# What DsrE Asks of an Antibody Interface

The target is the sulfur reduction protein DsrE from an unclassified Candidatus Bathyarchaeota; the sequence may be one domain of it.

Target sequence: MHFLFIISNPRLLIHLLGIAQASKEREHEVTIFFNEESVKLLLDHSALRGLEADMLACVTACEYSGIQEKDFVDGARMTSLGEVITIMEEADRTLFLG

Starting antibody Fv, heavy-chain then light-chain, each numbered sequentially from its first residue: VH: EVQLQESGPSLVKPSQTLSLTCSVTGDSVTNIGLSWIRKFPGNKLEYMGYIGKSGGTTYHPSLKSRISITRDTSKNQYYLQLNSVTTEDTATYYCASLYKYVWGAGTTVTVSS VL: DIVLTQSPATLSVTPGDSVSLSCRASQSVYKNLHWYQQKSHESPRLLIKYANQRMSGIPSRFSGSGSGTDFTLSINSVETEDFGMYFCQQFFENPPTFGGGTKLEIK

Every structure and every outcome here is computed, not measured: binding is judged in silico, from how a model rates the interface.

## First loops of the light-chain and heavy-chain

Problem: The starting antibody is the first reference. Light-chain Y30, in CDR-L1, becomes D. Up, down, or flat: predicted binding after Y30D?

Solution: Down, by a large margin, in the prediction; the reference stays. In the reference, light-chain Y30 packs against target V59 and M78 and hydrogen-bonds to target E63. With D30, the model finds no placement it trusts, so no new contacts can be read. A likely reason is that D gives up the aromatic ring and brings a negative charge towards an acidic residue.

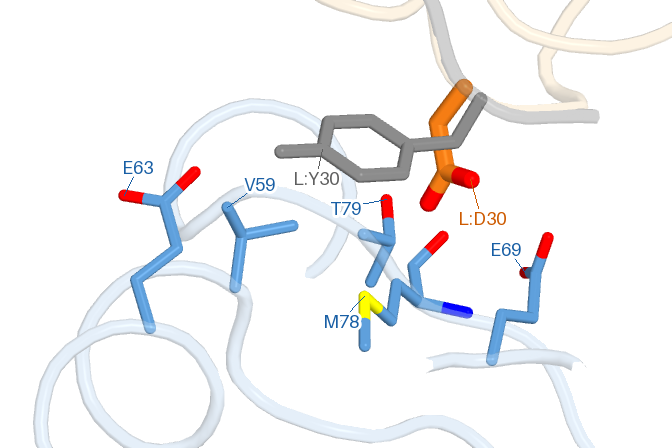
Light-chain Y30D laid onto the earlier design's pose, with the old side chain in gray, the new one in orange and target residues V59, E63, E69, M78 and T79 in blue. The close-ups each come from a single predicted structure, whose polar contacts are dashed; the text counts only contacts that most of the models share.

Problem: Heavy-chain G33, in CDR-H1, becomes R. Tag the G33R variant with one of: better, worse, tie.

Solution: Worse, by prediction, and the reference is kept. The G33 backbone hydrogen-bonds to target E90. The modelled R33 variant has no dependable pose, so the fate of that bond is unknown. R has the opposite charge to E90, yet that does not rescue the variant; perhaps its bulk is poorly tolerated where glycine has no side chain.

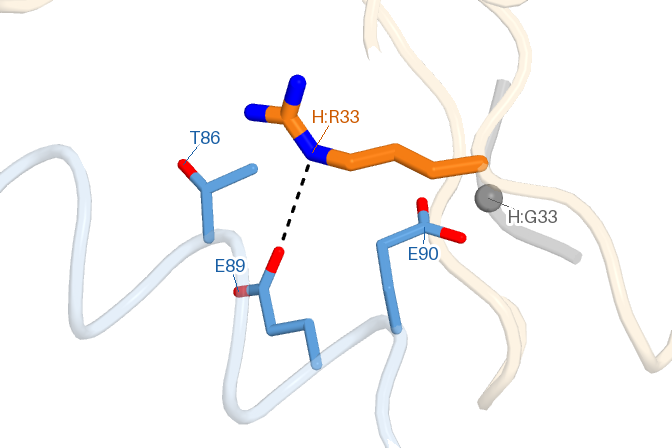
Heavy-chain G33R, drawn with target residues T86, E89 and E90.

## Third heavy-chain loop and its partners

Problem: Two replacements arrive together: heavy-chain Y99R, in CDR-H3, and light-chain Y30N, in CDR-L1. If both were made, would you call the result a stronger or weaker binder?

Solution: Weaker, and far so, in the prediction; the reference is unchanged. Heavy-chain Y99 packs on target I87 and E90, while light-chain Y30 packs on V59 and M78 and hydrogen-bonds to E63. The model commits to no arrangement of the double variant. Both replacements remove an aromatic ring, which may matter, but this pair cannot show which one costs more.

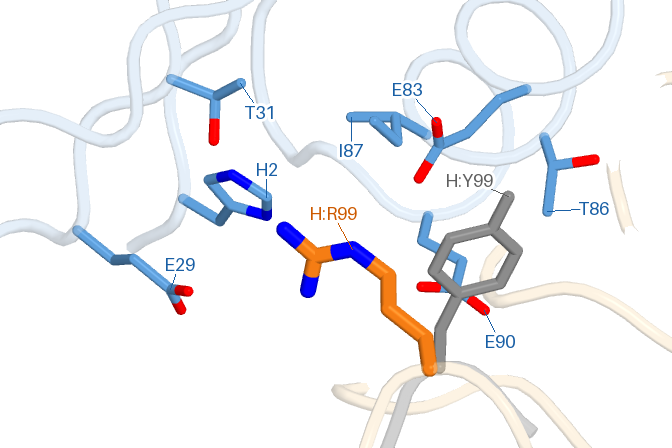
Heavy-chain Y99R, drawn with target residues H2, E29, T31, E83, T86, I87 and E90.

Problem: Now three replacements: heavy-chain G52S in CDR-H2, heavy-chain Y99L in CDR-H3 and light-chain Y50W in CDR-L2. Up, down, or flat?

Solution: Down, with a large predicted loss, so the reference holds. Heavy-chain G52 only grazes target E89, and heavy-chain Y99 packs on I87 and E90. Light-chain Y50 does more: it hydrogen-bonds to target R77 and E83 and packs on R77. The variant's pose is too uncertain to show what replaces these contacts, and the loss cannot be assigned to any one of the three.

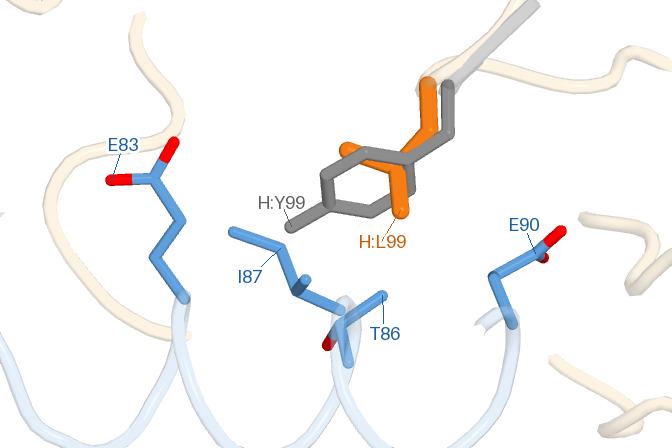
Heavy-chain Y99L, drawn with target residues E83, T86, I87 and E90.

Problem: Heavy-chain Y99R returns, this time alone. Tag the variant: better, worse, tie.

Solution: Tie, as predicted, and the reference is not replaced. Y99 packs on target I87 and E90; R99 still packs there, adds T86 and forms a salt bridge with target E83. The new charge pairing probably makes up for the lost ring. The comparison also sharpens the earlier pair: Y99R alone does not reproduce that large loss, so light-chain Y30N, or its combination with Y99R, must be involved.

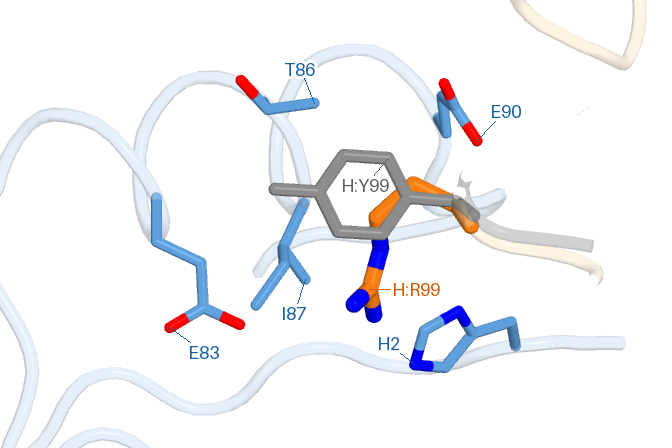
Heavy-chain Y99R as a single replacement, drawn with target residues H2, E83, T86, I87 and E90.

## Across both chains

Problem: Combine heavy-chain I32N in CDR-H1, light-chain Y50W in CDR-L2 and light-chain F92Q in CDR-L3. Is the expected binder stronger or weaker?

Solution: Weaker by a wide margin, on the model's estimate; the reference remains. Heavy-chain I32 makes only slight contact with target E90. Light-chain Y50 bonds to R77 and E83, and light-chain F92 packs on V59, T79 and S80 while its backbone hydrogen-bonds to S80. No reliable pose emerges for the variant. Trading the F92 ring for a polar side chain may hurt the packing, but the three replacements are not separated.

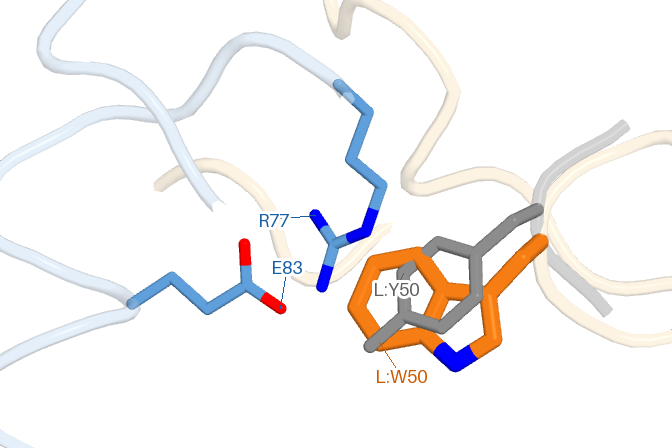
Light-chain Y50W laid onto the earlier design's pose, drawn with target residues R77 and E83.

Problem: Replace heavy-chain G56 with V, in CDR-H2, and light-chain P96 with L, in CDR-L3. Up, down, or flat after G56V and P96L?

Solution: Up, in the prediction, and this variant becomes the new reference. Neither original residue holds a steady contact with the target. Heavy-chain V56 now lightly touches target E89, and the backbone of neighbouring heavy-chain S54 gains a hydrogen bond to E89. Light-chain L96 still has no steady contact. The contact changes sit on the heavy-chain side, but that does not prove G56V deserves the credit.

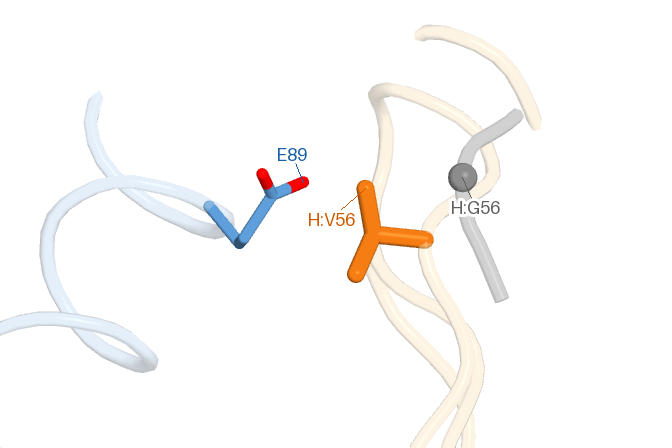
Heavy-chain G56V, drawn with target residue E89.

Problem: On the new reference, make heavy-chain Y50H in CDR-H2, heavy-chain Y99R in CDR-H3 and light-chain Y30L in CDR-L1. Better, worse, or tie?

Solution: Worse, and heavily so, by computation; the reference stands. Heavy-chain Y50 packs on target T86, E89 and E90 and hydrogen-bonds to E90, whereas H50 only brushes E89 and E90. Heavy-chain R99 keeps E90 but loses Y99's contacts with H2. Light-chain L30 still packs on V59 and M78, swapping E69 for T79, and light-chain N32 gains a bond to T79. Heavy-chain K53 loses its bond to the A91 backbone, and S54 loses its bonds to E89. The thinner heavy-chain contact probably contributes, though no single replacement can be blamed.

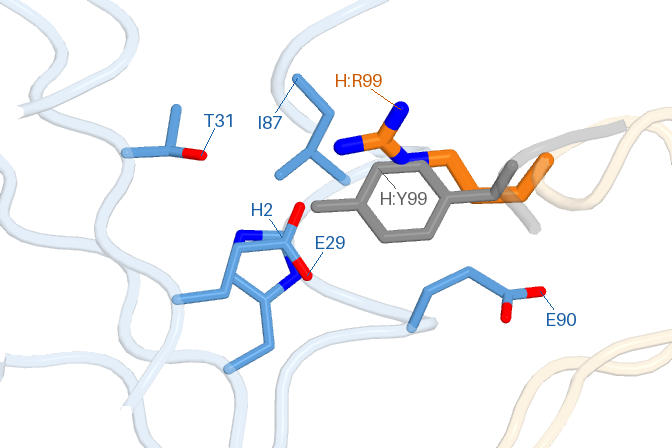
Heavy-chain Y99R in the triple variant, drawn with target residues H2, E29, T31, I87 and E90.

Problem: Try heavy-chain I32L in CDR-H1, heavy-chain G52Y in CDR-H2 and light-chain F91L in CDR-L3. Would you expect a stronger or weaker binder?

Solution: Weaker, with a large predicted drop, and the reference is retained. Heavy-chain I32 and G52 have only light contact, with target E90 and E89 respectively. Light-chain F91 packs on R77 and E83. The model cannot settle how the variant docks, so the contacts do not explain the result, and the three replacements remain entangled.

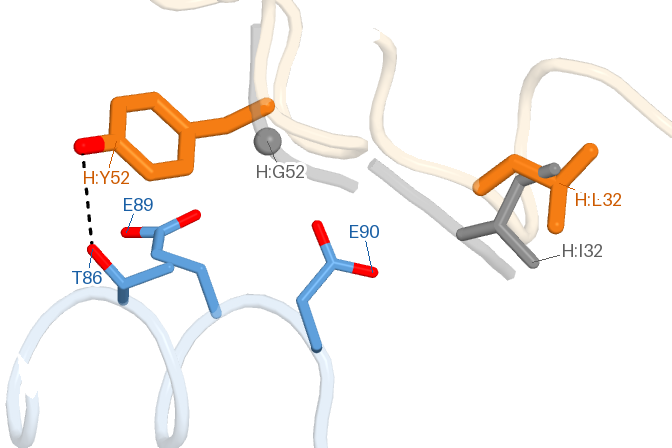
Heavy-chain G52Y and I32L, drawn with target residues T86, E89 and E90.

## First heavy-chain loop and third light-chain loop

Problem: Heavy-chain I32, in CDR-H1, becomes R. Up, down, or flat: predicted binding after I32R?

Solution: Up, the model predicts, and the variant is the new reference. I32 slightly touches target E90; R32 slightly touches both E89 and E90. Elsewhere, heavy-chain K53 gains a side-chain bond to the D92 backbone, and heavy-chain K100 gains a salt bridge with target E29. A positive charge plausibly suits this acidic patch better than a greasy side chain.

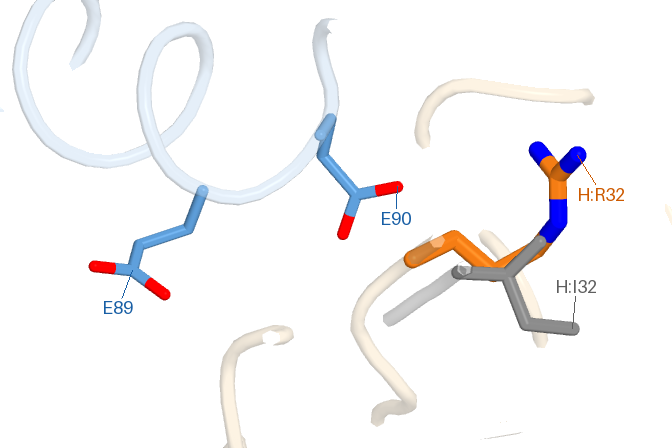
Heavy-chain I32R, drawn with target residues E89 and E90.

Problem: Light-chain N94, in CDR-L3, becomes K. Tag the N94K variant: better, worse, tie.

Solution: Tie, in the prediction, so the reference does not change. N94 has no steady contact with the target, and K94 only skims G82 and T86. Such slight contact fits a flat result.

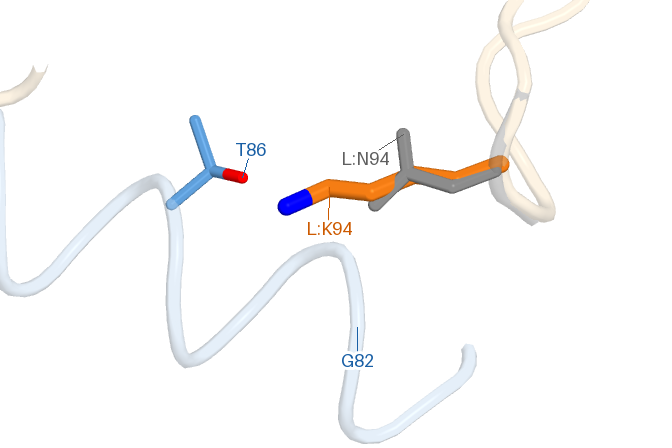
Light-chain N94K, drawn with target residues G82 and T86.

Problem: Heavy-chain L34, in CDR-H1, becomes V. Is the L34V variant a stronger binder or a weaker one?

Solution: Neither; it is predicted to be comparable, and the reference carries on. L34 and V34 both make marginal contact with target E90, as might be expected from two similar hydrophobic side chains. Heavy-chain K53 loses a backbone-to-backbone bond with E89 and a side-chain bond to the D92 backbone. Why those losses carry no predicted cost is not clear from the contacts.

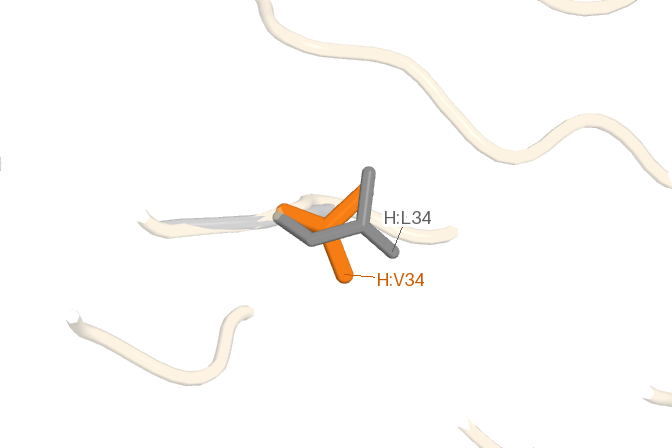
Heavy-chain L34V, with no target residue close enough to be drawn.

Problem: Heavy-chain R32, in CDR-H1, now becomes N. Up, down, or flat after R32N?

Solution: Down, by prediction, and R32 stays in the reference. N32 keeps a faint contact with target E90 but loses the one with E89. Heavy-chain K53 trades its bond to the D92 backbone for a salt bridge with D92, while Y99 loses packing on T86 and K100 loses its salt bridge with E29. Probably the neutral N cannot offer the acidic patch the charge that R does.

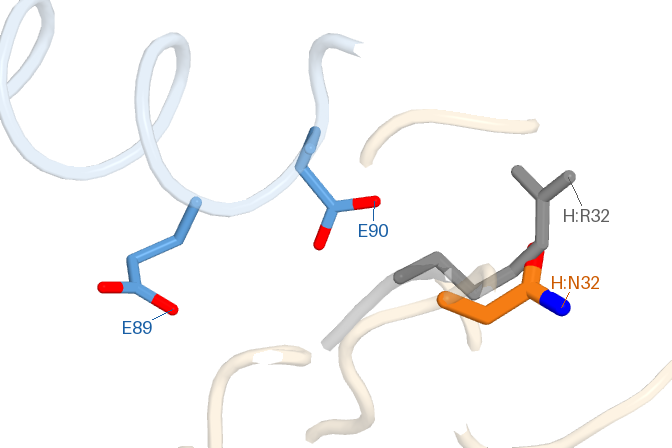
Heavy-chain R32N, drawn with target residues E89 and E90.

## Around the glycine and the second light-chain loop

Problem: Pair heavy-chain G33Y, in CDR-H1, with light-chain Y50W, in CDR-L2. Better, worse, or tie?

Solution: Worse, by a large predicted margin; the reference survives. The heavy-chain G33 backbone bonds to target E90, and light-chain Y50 packs on target R77. The variant yields no pose worth reading. A bulky side chain at G33 again accompanies a loss, consistent with a crowding problem, but Y50W is present too and may share the cost.

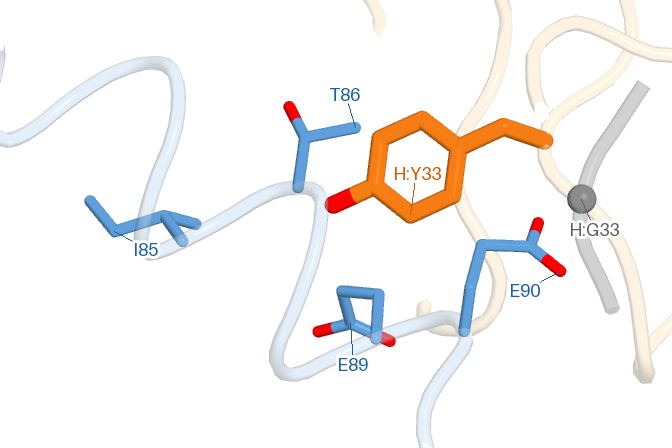
Heavy-chain G33Y, drawn with target residues I85, T86, E89 and E90.

Problem: Finally, make heavy-chain K100R in CDR-H3 with light-chain Y50T and A51V in CDR-L2. Does the model expect a stronger or weaker binder?

Solution: Stronger, it predicts, and this variant becomes the reference. The contacts are mixed. Heavy-chain R100 lacks the salt bridge K100 makes with target E29, light-chain T50 only lightly meets R77, and V51, like A51, has no steady contact. Heavy-chain K53 loses its bond to the D92 backbone, and Y99 loses packing on T86 and I87. In return, heavy-chain R32 packs on E90 and bonds to its backbone, and Y99 bonds to H2. The gains may outweigh the losses, but the contacts do not settle which replacement matters.

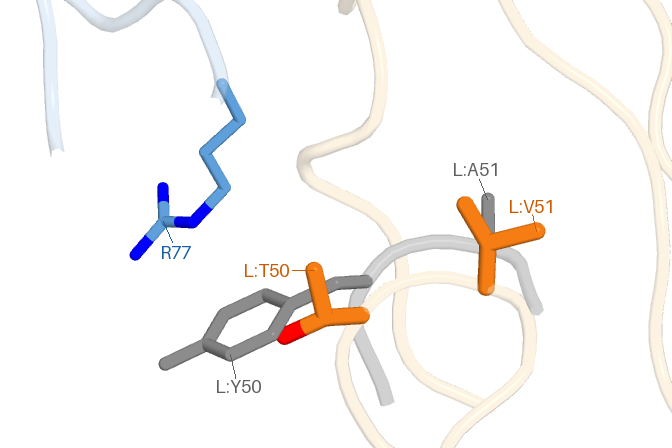
Light-chain Y50T and A51V, drawn with target residue R77.

## The final reference

The last variant is the overall best, predicted to bind far better than the starting antibody. It carries heavy-chain I32R, G56V and K100R with light-chain Y50T, A51V and P96L.

Final design, heavy-chain then light-chain: VH: EVQLQESGPSLVKPSQTLSLTCSVTGDSVTNRGLSWIRKFPGNKLEYMGYIGKSGVTTYHPSLKSRISITRDTSKNQYYLQLNSVTTEDTATYYCASLYRYVWGAGTTVTVSS VL: DIVLTQSPATLSVTPGDSVSLSCRASQSVYKNLHWYQQKSHESPRLLIKTVNQRMSGIPSRFSGSGSGTDFTLSINSVETEDFGMYFCQQFFENPLTFGGGTKLEIK

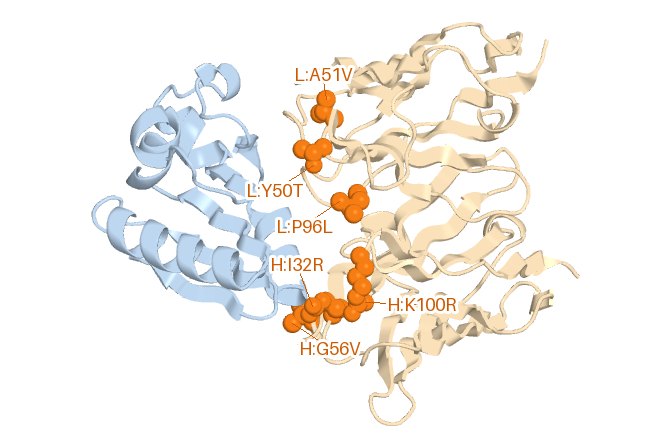
The whole final complex, with the target in pale blue, the binder in pale orange and side chains that differ from the start as orange spheres.

## What DsrE wants from a binder

The predictions favor positive and hydrogen-bonding heavy-chain groups against the acidic stretch E89, E90 and D92. R at heavy-chain 32 has the clearest support: it gains over I, and reverting it to N loses. K53 and S54 also bond here but are never varied. Keep G33 small: R alone is worse, and Y fails in a pair.

At heavy-chain 50, Y makes the fuller contact; H appears only in a losing combination. Heavy-chain 99 is more forgiving, since R alone ties with Y in the starting antibody.

On the light-chain, keep an aromatic, hydrogen-bonding Y at 30, beside V59, M78 and E63. D alone is far worse, and N and L appear only in losing combinations. F91 and F92 supply aromatic packing, and their replacements also fail only in company, so the case for keeping them is suggestive. At light-chain 50, W is best avoided: it appears in three losing combinations, though never alone, whereas T belongs to a winning one.

Heavy-chain L34V and light-chain N94K change little, so those positions look less promising for gains.